Target, a DNA mismatch repair protein from unclassified Caudoviricetes (possibly one domain of it): MDIRSKVFETVENAVNNDKRYNEYFIIVRGDGFYYVVGKDAITLRLILDLNSCKDMVSFASDKLDEILSKIIRNGFRVAIIPIK

Starting antibody Fv: VH: QVQLTESGPGLVAPSQSLSITCTVSGFSLEGYNFHWVRQPPGKGLEWLVVIFILGRALYNSALKSRLSISKDNSKSQVFLKMNSLQTDDTAMYYCARGYDMAYWGQGTTLTVSS VL: DIELTQSPATLSVTPGDSVSLSCRASQSVIKYLHWYQQKSHESPRLLIKYVSKLASGIPSRFSGSGSGTDFTLSINSVETEDFGMYFCQQTFSYPITFGGGTKLEIK

In silico complex, binder last:
Amino acid sequence: MDIRSKVFETVENAVNNDKRYNEYFIIVRGDGFYYVVGKDAITLRLILDLNSCKDMVSFASDKLDEILSKIIRNGFRVAIIPIK
Amino acid sequence: QVQLTESGPGLVAPSQSLSITCTVSGFSLEGYNFHWVRQPPGKGLEWLVVIFILGRALYNSALKSRLSISKDNSKSQVFLKMNSLQTDDTAMYYCARGYDMAYWGQGTTLTVSS
Amino acid sequence: DIELTQSPATLSVTPGDSVSLSCRASQSVIKYLHWYQQKSHESPRLLIKYVSKLASGIPSRFSGSGSGTDFTLSINSVETEDFGMYFCQQTFSYPITFGGGTKLEIK
Repeated sequence: MDIRSKVFETVENAVNNDKRYNEYFIIVRGDGFYYVVGKDAITLRLILDLNSCKDMVSFASDKLDEILSKIIRNGFRVAIIPIK
Repeated sequence: QVQLTESGPGLVAPSQSLSITCTVSGFSLEGYNFHWVRQPPGKGLEWLVVIFILGRALYNSALKSRLSISKDNSKSQVFLKMNSLQTDDTAMYYCARGYDMAYWGQGTTLTVSS
Repeated sequence: DIELTQSPATLSVTPGDSVSLSCRASQSVIKYLHWYQQKSHESPRLLIKYVSKLASGIPSRFSGSGSGTDFTLSINSVETEDFGMYFCQQTFSYPITFGGGTKLEIK
């Protein structure tokens, strides 16, 4: 299963099994990278002033603090979950 | 008391431009996201745009070339500008607060007719 | 765009009846599906978020279920104040979209 499918499945399982995630901006933690998919990816690309409508974003682990700060300042509550 | 109140010109001619205003009270505008949604007479709801807290916006791609959203925190107002109006833009226009869209204004009617 | 298809288009019932309204998504929205009520000449009112979470002030006779592509709003013992339009909404993907609605009317 490719990385995109694993990340989408991870988010789907989290949202289905834990109501707290319903209202969160979800970041998936992988090896050396973080991933965002779906609506949250489109939102993140807009927040980062990126010119794309792709429904997946990845970023290196050393960018987390910078990116997380921008998401929070846009009024989102953030959850970080491990890839499964 | 959380209140959102839409206002606009009511009647406009085709090909014109307009601005519709959402004025808020009972809370600070700068703490929330805002949406515009329209409803043609007797029809369903169409989402138009969201403006995020820091001022960036995401538009419905079907209307993106004709829409512009902005806000003025000091006036407690959110603005929707529409260009190149057509008769099928006739609708009730609502603003809604928050990511969950739990608070709505009463709406303002726009009629586009020659 | 994710299309939401509501059925039936109209439900005619007597107060006290229990009813179920259907919403089907053209692709999975997981649990990012919400329900609104709209009475004549009023703005939409949020009833249920994330399939099954009642919004503030909504009576417990309203409930929701489903996941993925198939969702149901249920009203246990319809009251006269419940007549009006009901819309589902998805927030899984942009653009945010609404269903075409189900009209709940008195028989």

The site is mostly helical. Hydrophobic Ile42, Leu46, Ile47 and Phe76 lie among polar residues such as Lys39, Asp49, Arg73 and Asn74, and another stretch runs from Glu12 to Glu23. Antibody residues carry VH or VL and are numbered sequentially along each chain; all others are the target's. Every structure and outcome here is computed rather than measured.

VL Tyr32 rests on Val15, and VL Tyr94 on Lys39 and Ile42. What do VL Y32L and Y94V do?

Prediction: They are strongly damaging, and no reliable pose emerges. Smaller aliphatic side chains may not cover what the rings do.

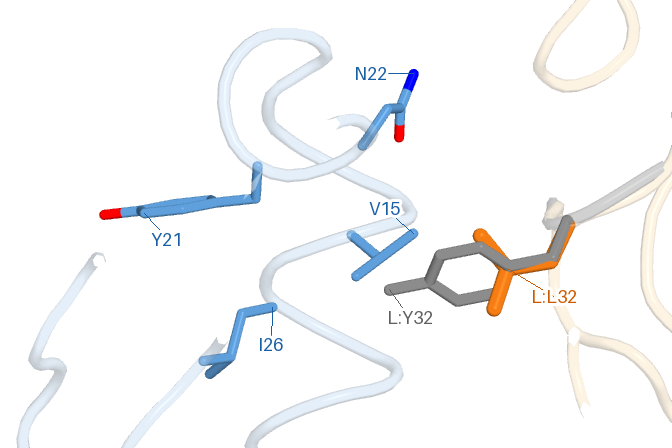
VL Y32L overlaid near Val15 and Asn22, with the old side chain gray, the new orange and target residues blue. Throughout, dashed lines are the polar contacts of just the one model drawn; only those that persist from model to model count as bonds in the text.

VH Tyr99 touches Phe76, while VL Tyr50 lies against Asn22 and Glu23, hydrogen-bonding to the Asn22 backbone. How does VH Y99E fare with VL Y50R and Y94D?

Prediction: The damage is severe, leaving the pose uncertain. Charges probably substitute poorly for aromatic packing.

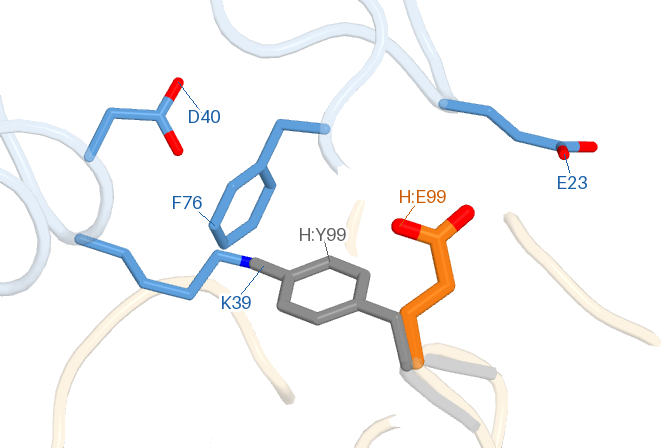
VH Y99E overlaid near Lys39 and Phe76.

VH Phe52 contacts Thr43, Leu46 and Phe76; VL Phe92 and VL Ser93 graze Lys39. What about VH F52W with VL F92Y and S93K?

Prediction: This mutant is damaging and cannot be placed confidently. Tryptophan may be too bulky here.

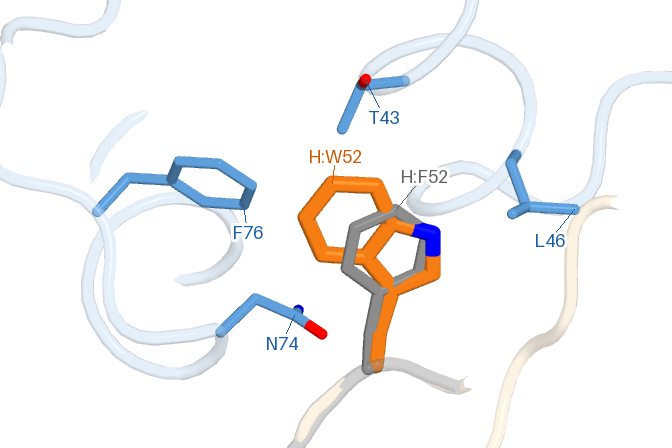
VH F52W overlaid near Thr43, Leu46 and Phe76.

What if VH F52H, VL Y50N and VL F92Q put polar groups by Leu46, Asn22 and Lys39, respectively?

Prediction: The combination is damaging. No dependable pose remains, perhaps because hydrophobic surface is lost.

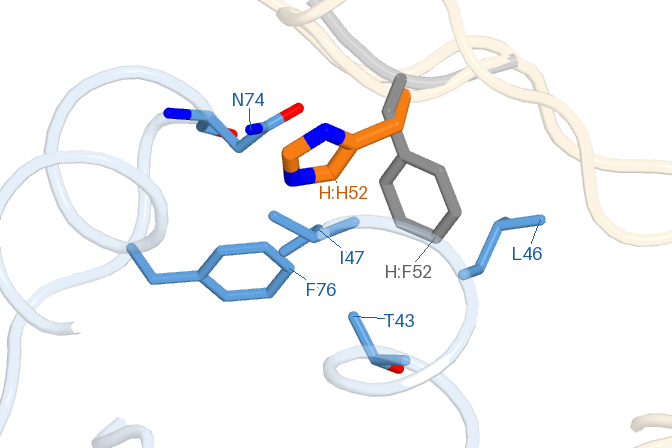
VH F52H overlaid near Leu46, Ile47 and Phe76.

VL Ser28 brushes Glu12. What follows from VL S28K, together with VL Y94H beside Lys39 and Ile42?

Prediction: The pair is very damaging, with no settled pose. Histidine may cover Ile42 less well than tyrosine.

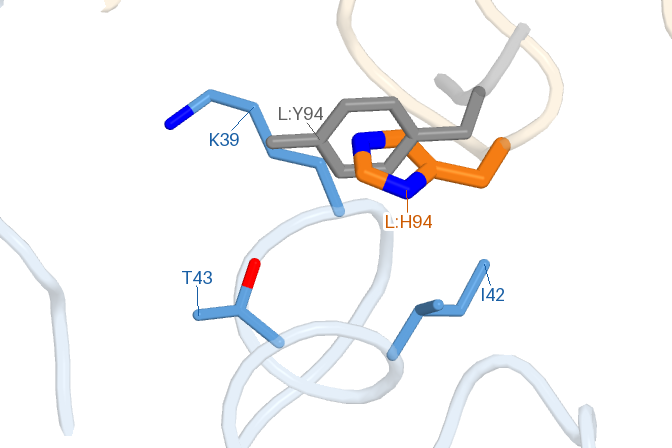
VL Y94H with Lys39, Ile42 and Thr43.

VH F52D and Y99H replace the rings touching Phe76, and VL F92P the ring skimming Lys39. What happens?

Prediction: Heavy damage follows, and the arrangement is unresolved. Aspartate is plausibly costly against hydrophobic residues, and proline could distort its loop.

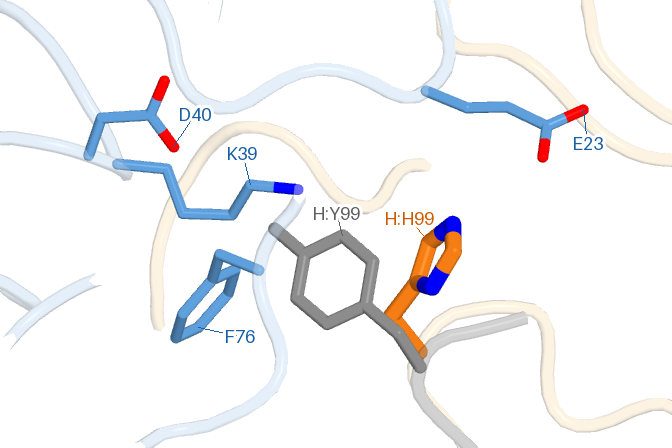
VH Y99H overlaid near Lys39 and Phe76.

How do serines fare through VL Y50S, at Asn22 and Glu23, and VL F92S, near Lys39?

Prediction: They are strongly damaging and yield no trustworthy pose. Serine keeps a hydroxyl but probably lacks tyrosine's reach.

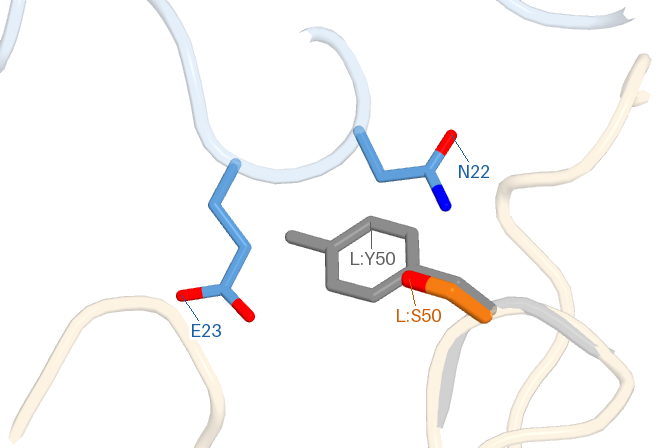
VL Y50S overlaid near Asn22 and Glu23.

What comes of VH Y99A and VL Y94D, replacing the tyrosines on Phe76 and Ile42?

Prediction: This mutant is severely damaging, with no clear placement. Both replacements likely sacrifice packing.

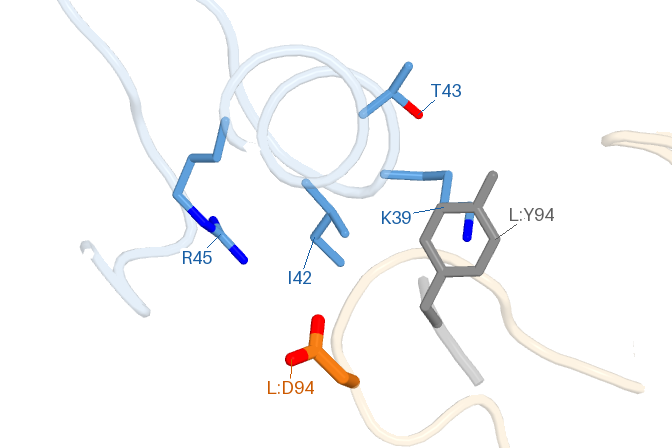
VL Y94D with Lys39, Ile42 and Thr43.

VL Lys31 touches Asn16. What if VL K31E joins VH Y99K, by Phe76, and VL Y50R, by Glu23?

Prediction: The set is highly damaging and the pose indeterminate. Any attraction to Glu23 apparently fails to offset the other changes.

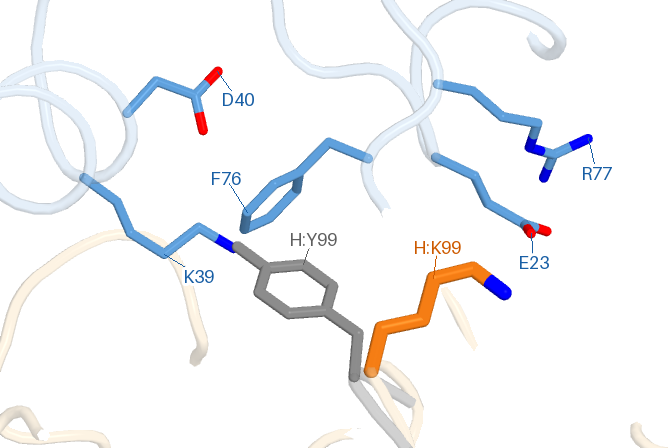
VH Y99K overlaid near Glu23 and Phe76.

What do VH F52L, facing Thr43, Leu46 and Phe76, and VL K31N, facing Asn16, do together?

Prediction: They are advantageous, and this mutant replaces the start as the running best. VH Leu52 contacts Leu46 and Asn74, VL Asn31 hydrogen-bonds to Asn22, and the VH Leu54 backbone bonds to Asn74, though VL Ile30 leaves Val15. Leucine may let the loop settle while staying hydrophobic, but either replacement could be responsible.

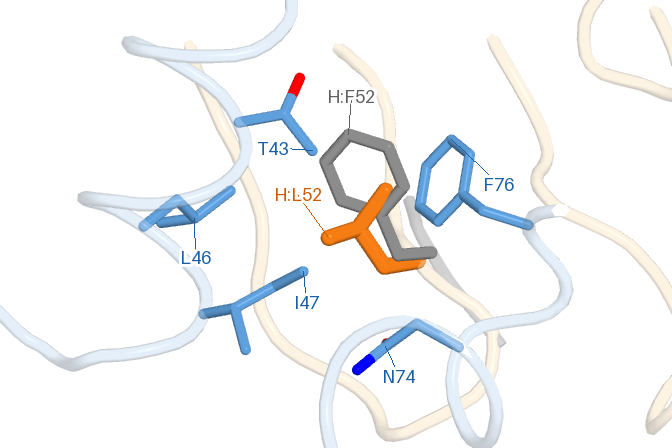
VH F52L with Leu46, Asn74 and Phe76.

On this new background, how do VL Y50H, at Asn22 and Glu23, and VL Y94N, at Lys39 and Ile42, fare?

Prediction: The pair is damaging. VL His50 keeps the Asn22 contacts but loses Glu23, VL Asn94 retains only Ile42, and VL Tyr32 leaves Val15. Preserving the hydrogen bond seems insufficient when packing shrinks.

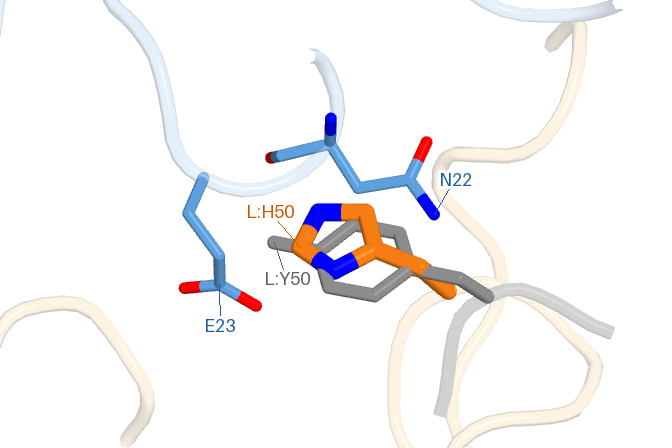
VL Y50H with Asn22 and Glu23.

VH Leu54 lies against Arg73 and Asn74, and the VL Thr91 backbone bonds to Lys39. What about VH L54E with VL T91S?

Prediction: The mutant is advantageous and becomes the running best. VH Glu54 adds a salt bridge to Arg73 and a hydrogen bond to Asn74, whose backbone now bonds to VH Asn33. VL Ser91 keeps its backbone bond, so charge pairing is the likelier explanation, although it is not isolated.

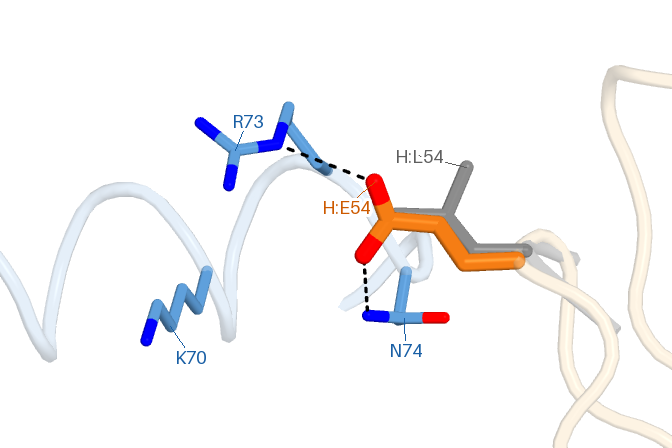
VH L54E with Lys70, Arg73 and Asn74.

VH Glu30, VH Asp100 and VL Ile96 make no consistent target contact. What follows from VH E30T, VH D100E and VL I96F?

Prediction: They are strongly advantageous, and all carry forward. VL Phe96 reaches Lys39, VH Leu52 gains Phe76, and VH Arg56 bonds to the Leu46 backbone, while VH Leu58 leaves Ile42. VH Thr30 remains out of contact, and VH Glu100 approaches like-charged Glu23. Added packing may outweigh that repulsion, but the contacts do not fully explain so large a gain.

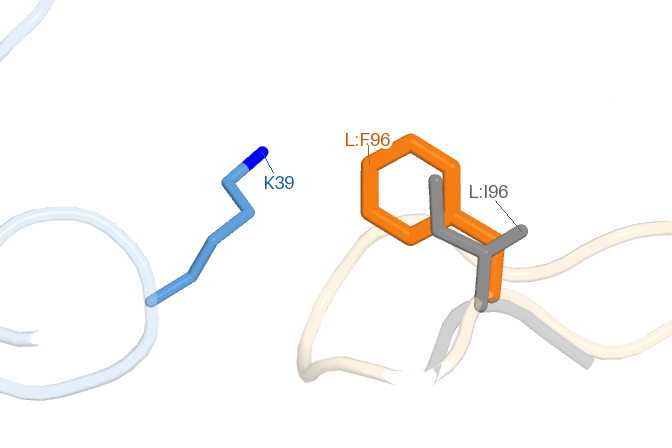
VL I96F with Lys39.

VH Leu52 now touches Leu46, Ile47 and Phe76, and VH Tyr99 touches Lys39 and Phe76. What do VH L52W and Y99W do?

Prediction: The result is very damaging, without a credible pose. The larger rings may crowd Phe76.

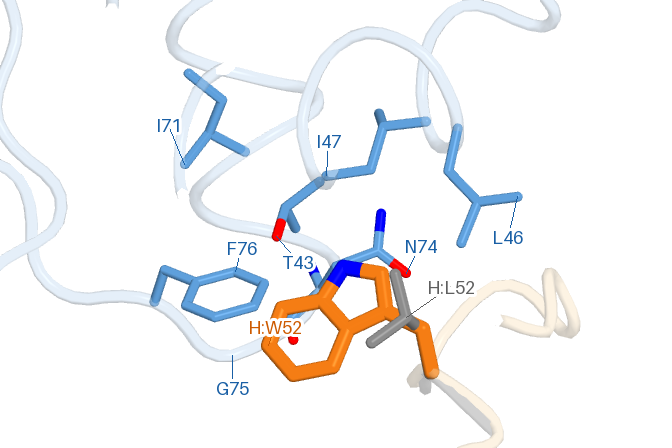
VH L52W overlaid near Leu46, Ile47 and Phe76.

What if VH E54K reverses the charge paired with Arg73, while VL F96L replaces the ring on Lys39?

Prediction: This is strongly damaging. VH Lys54 still touches Arg73 and Asn74, but its salt bridge and hydrogen bonds vanish, as does the VH Asn33 bond; VH Leu52 loses Ile47 and Phe76. VL Leu96 keeps Lys39 and other VL residues gain contacts, suggesting that the charge reversal is the main cost.

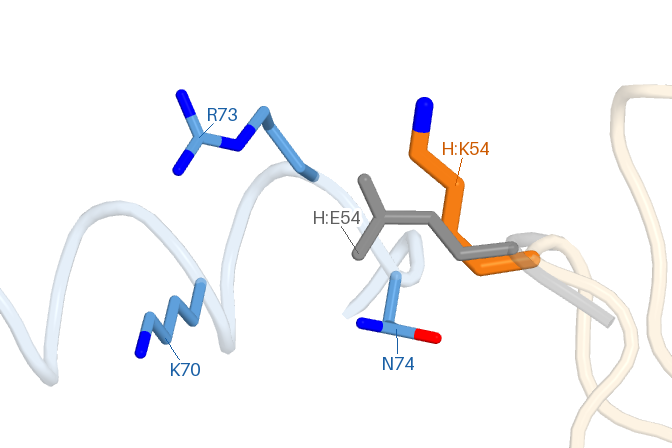
VH E54K with Lys70, Arg73 and Asn74.

VH Ile53 meets Asn74, and VL Ile30 meets Glu12 and Val15. How do VH I53G and VL I30L fare alongside VH Y99K, at Lys39 and Phe76?

Prediction: Together they are severely damaging. VH Gly53 and VH Lys99 bond to the backbones of Asn74 and Glu23, respectively, but VL Leu30 only grazes Glu12. VH Asn33 and VL Ser91 lose their bonds, and VH Arg56 leaves Ile47. The new bonds probably cannot repay these losses.

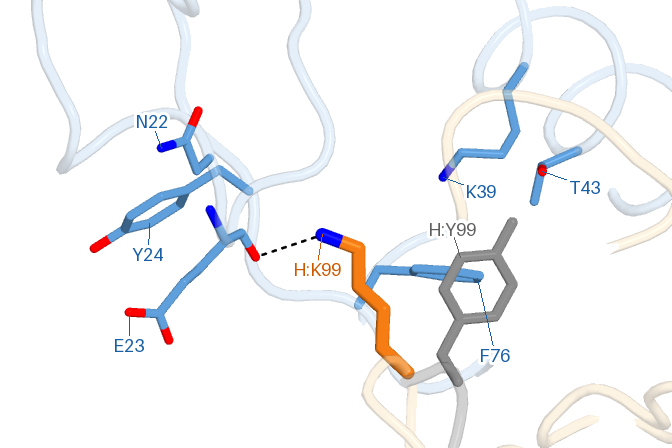
VH Y99K with Glu23, Lys39 and Phe76.

VH Leu52 sits against Leu46, Ile47 and Phe76, while VL Tyr94 covers Lys39 and Ile42 and hydrogen-bonds to Thr43. What comes of VH L52V with VL Y94W?

Prediction: The pair is very damaging, and no firm pose survives. Valine may be too short to span the hydrophobic patch, and tryptophan adds bulk while lacking tyrosine's hydroxyl; either could be the cause.

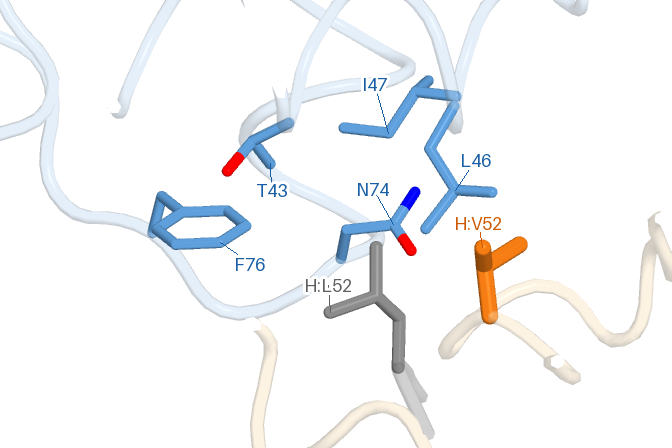
VH L52V with Leu46, Ile47 and Phe76.

VL Asn31 now only brushes Val15, Asn16 and Asn22. What about VL N31S with VL I30L, at Glu12 and Val15?

Prediction: These conservative replacements are highly damaging. VL Ser31 makes similarly faint contacts, while VL Leu30 loses Val15. Farther away, VH Leu52 leaves Phe76 and the Arg73 salt bridge breaks, suggesting a shift of the whole antibody.

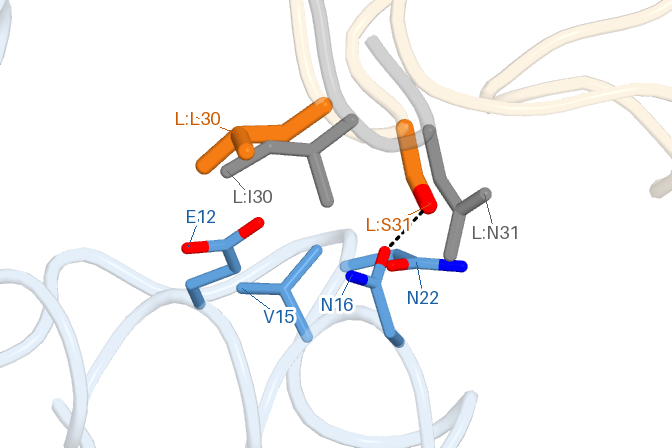
VL N31S and I30L with Glu12, Val15, Asn16 and Asn22.

The overall best design carries VH E30T, F52L, L54E and D100E with VL K31N, T91S and I96F. Together they are predicted to be strongly advantageous relative to the start, and the interface is modelled with confidence.

Final antibody Fv: VH: QVQLTESGPGLVAPSQSLSITCTVSGFSLTGYNFHWVRQPPGKGLEWLVVILIEGRALYNSALKSRLSISKDNSKSQVFLKMNSLQTDDTAMYYCARGYEMAYWGQGTTLTVSS VL: DIELTQSPATLSVTPGDSVSLSCRASQSVINYLHWYQQKSHESPRLLIKYVSKLASGIPSRFSGSGSGTDFTLSINSVETEDFGMYFCQQSFSYPFTFGGGTKLEIK

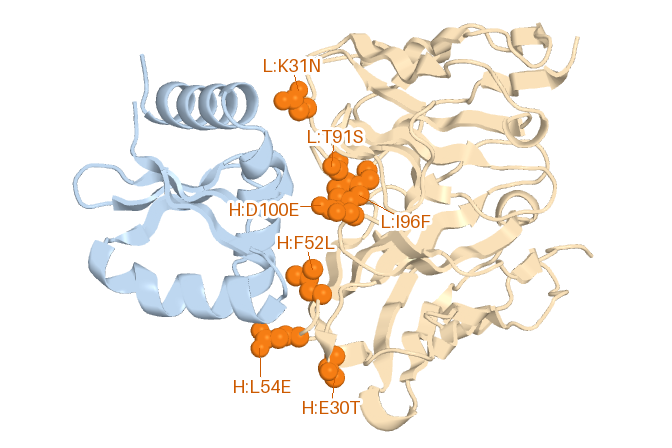
The whole final complex, with the target pale blue, the antibody pale orange and the side chains that differ from the start as orange spheres.

On the VH side, the predictions favor a medium-sized hydrophobic side chain at VH 52, where leucine meets Leu46, Ile47 and Phe76, and an acidic one at VH 54 to pair with Arg73 and hydrogen-bond to Asn74. VH Tyr99 covers Lys39 and Phe76. VH Arg56, never varied, adds a salt bridge to Asp49.

On the VL side, they favor keeping isoleucine at VL 30 and tyrosine at VL 32 against Val15, tyrosine at VL 50 against Asn22 and Glu23, and tyrosine at VL 94 against Lys39, Ile42 and Thr43, with phenylalanine at VL 96 also reaching Lys39. VL Lys49 and VL Lys53, likewise never varied, supply positive charge opposite Glu23.

The predictions argue against replacing these tyrosines, even with other rings, against bulky, short or polar residues at VH 52, and against positive charge at VH 54. Because every mutant combines replacements, each of these preferences is an inference from groups of changes.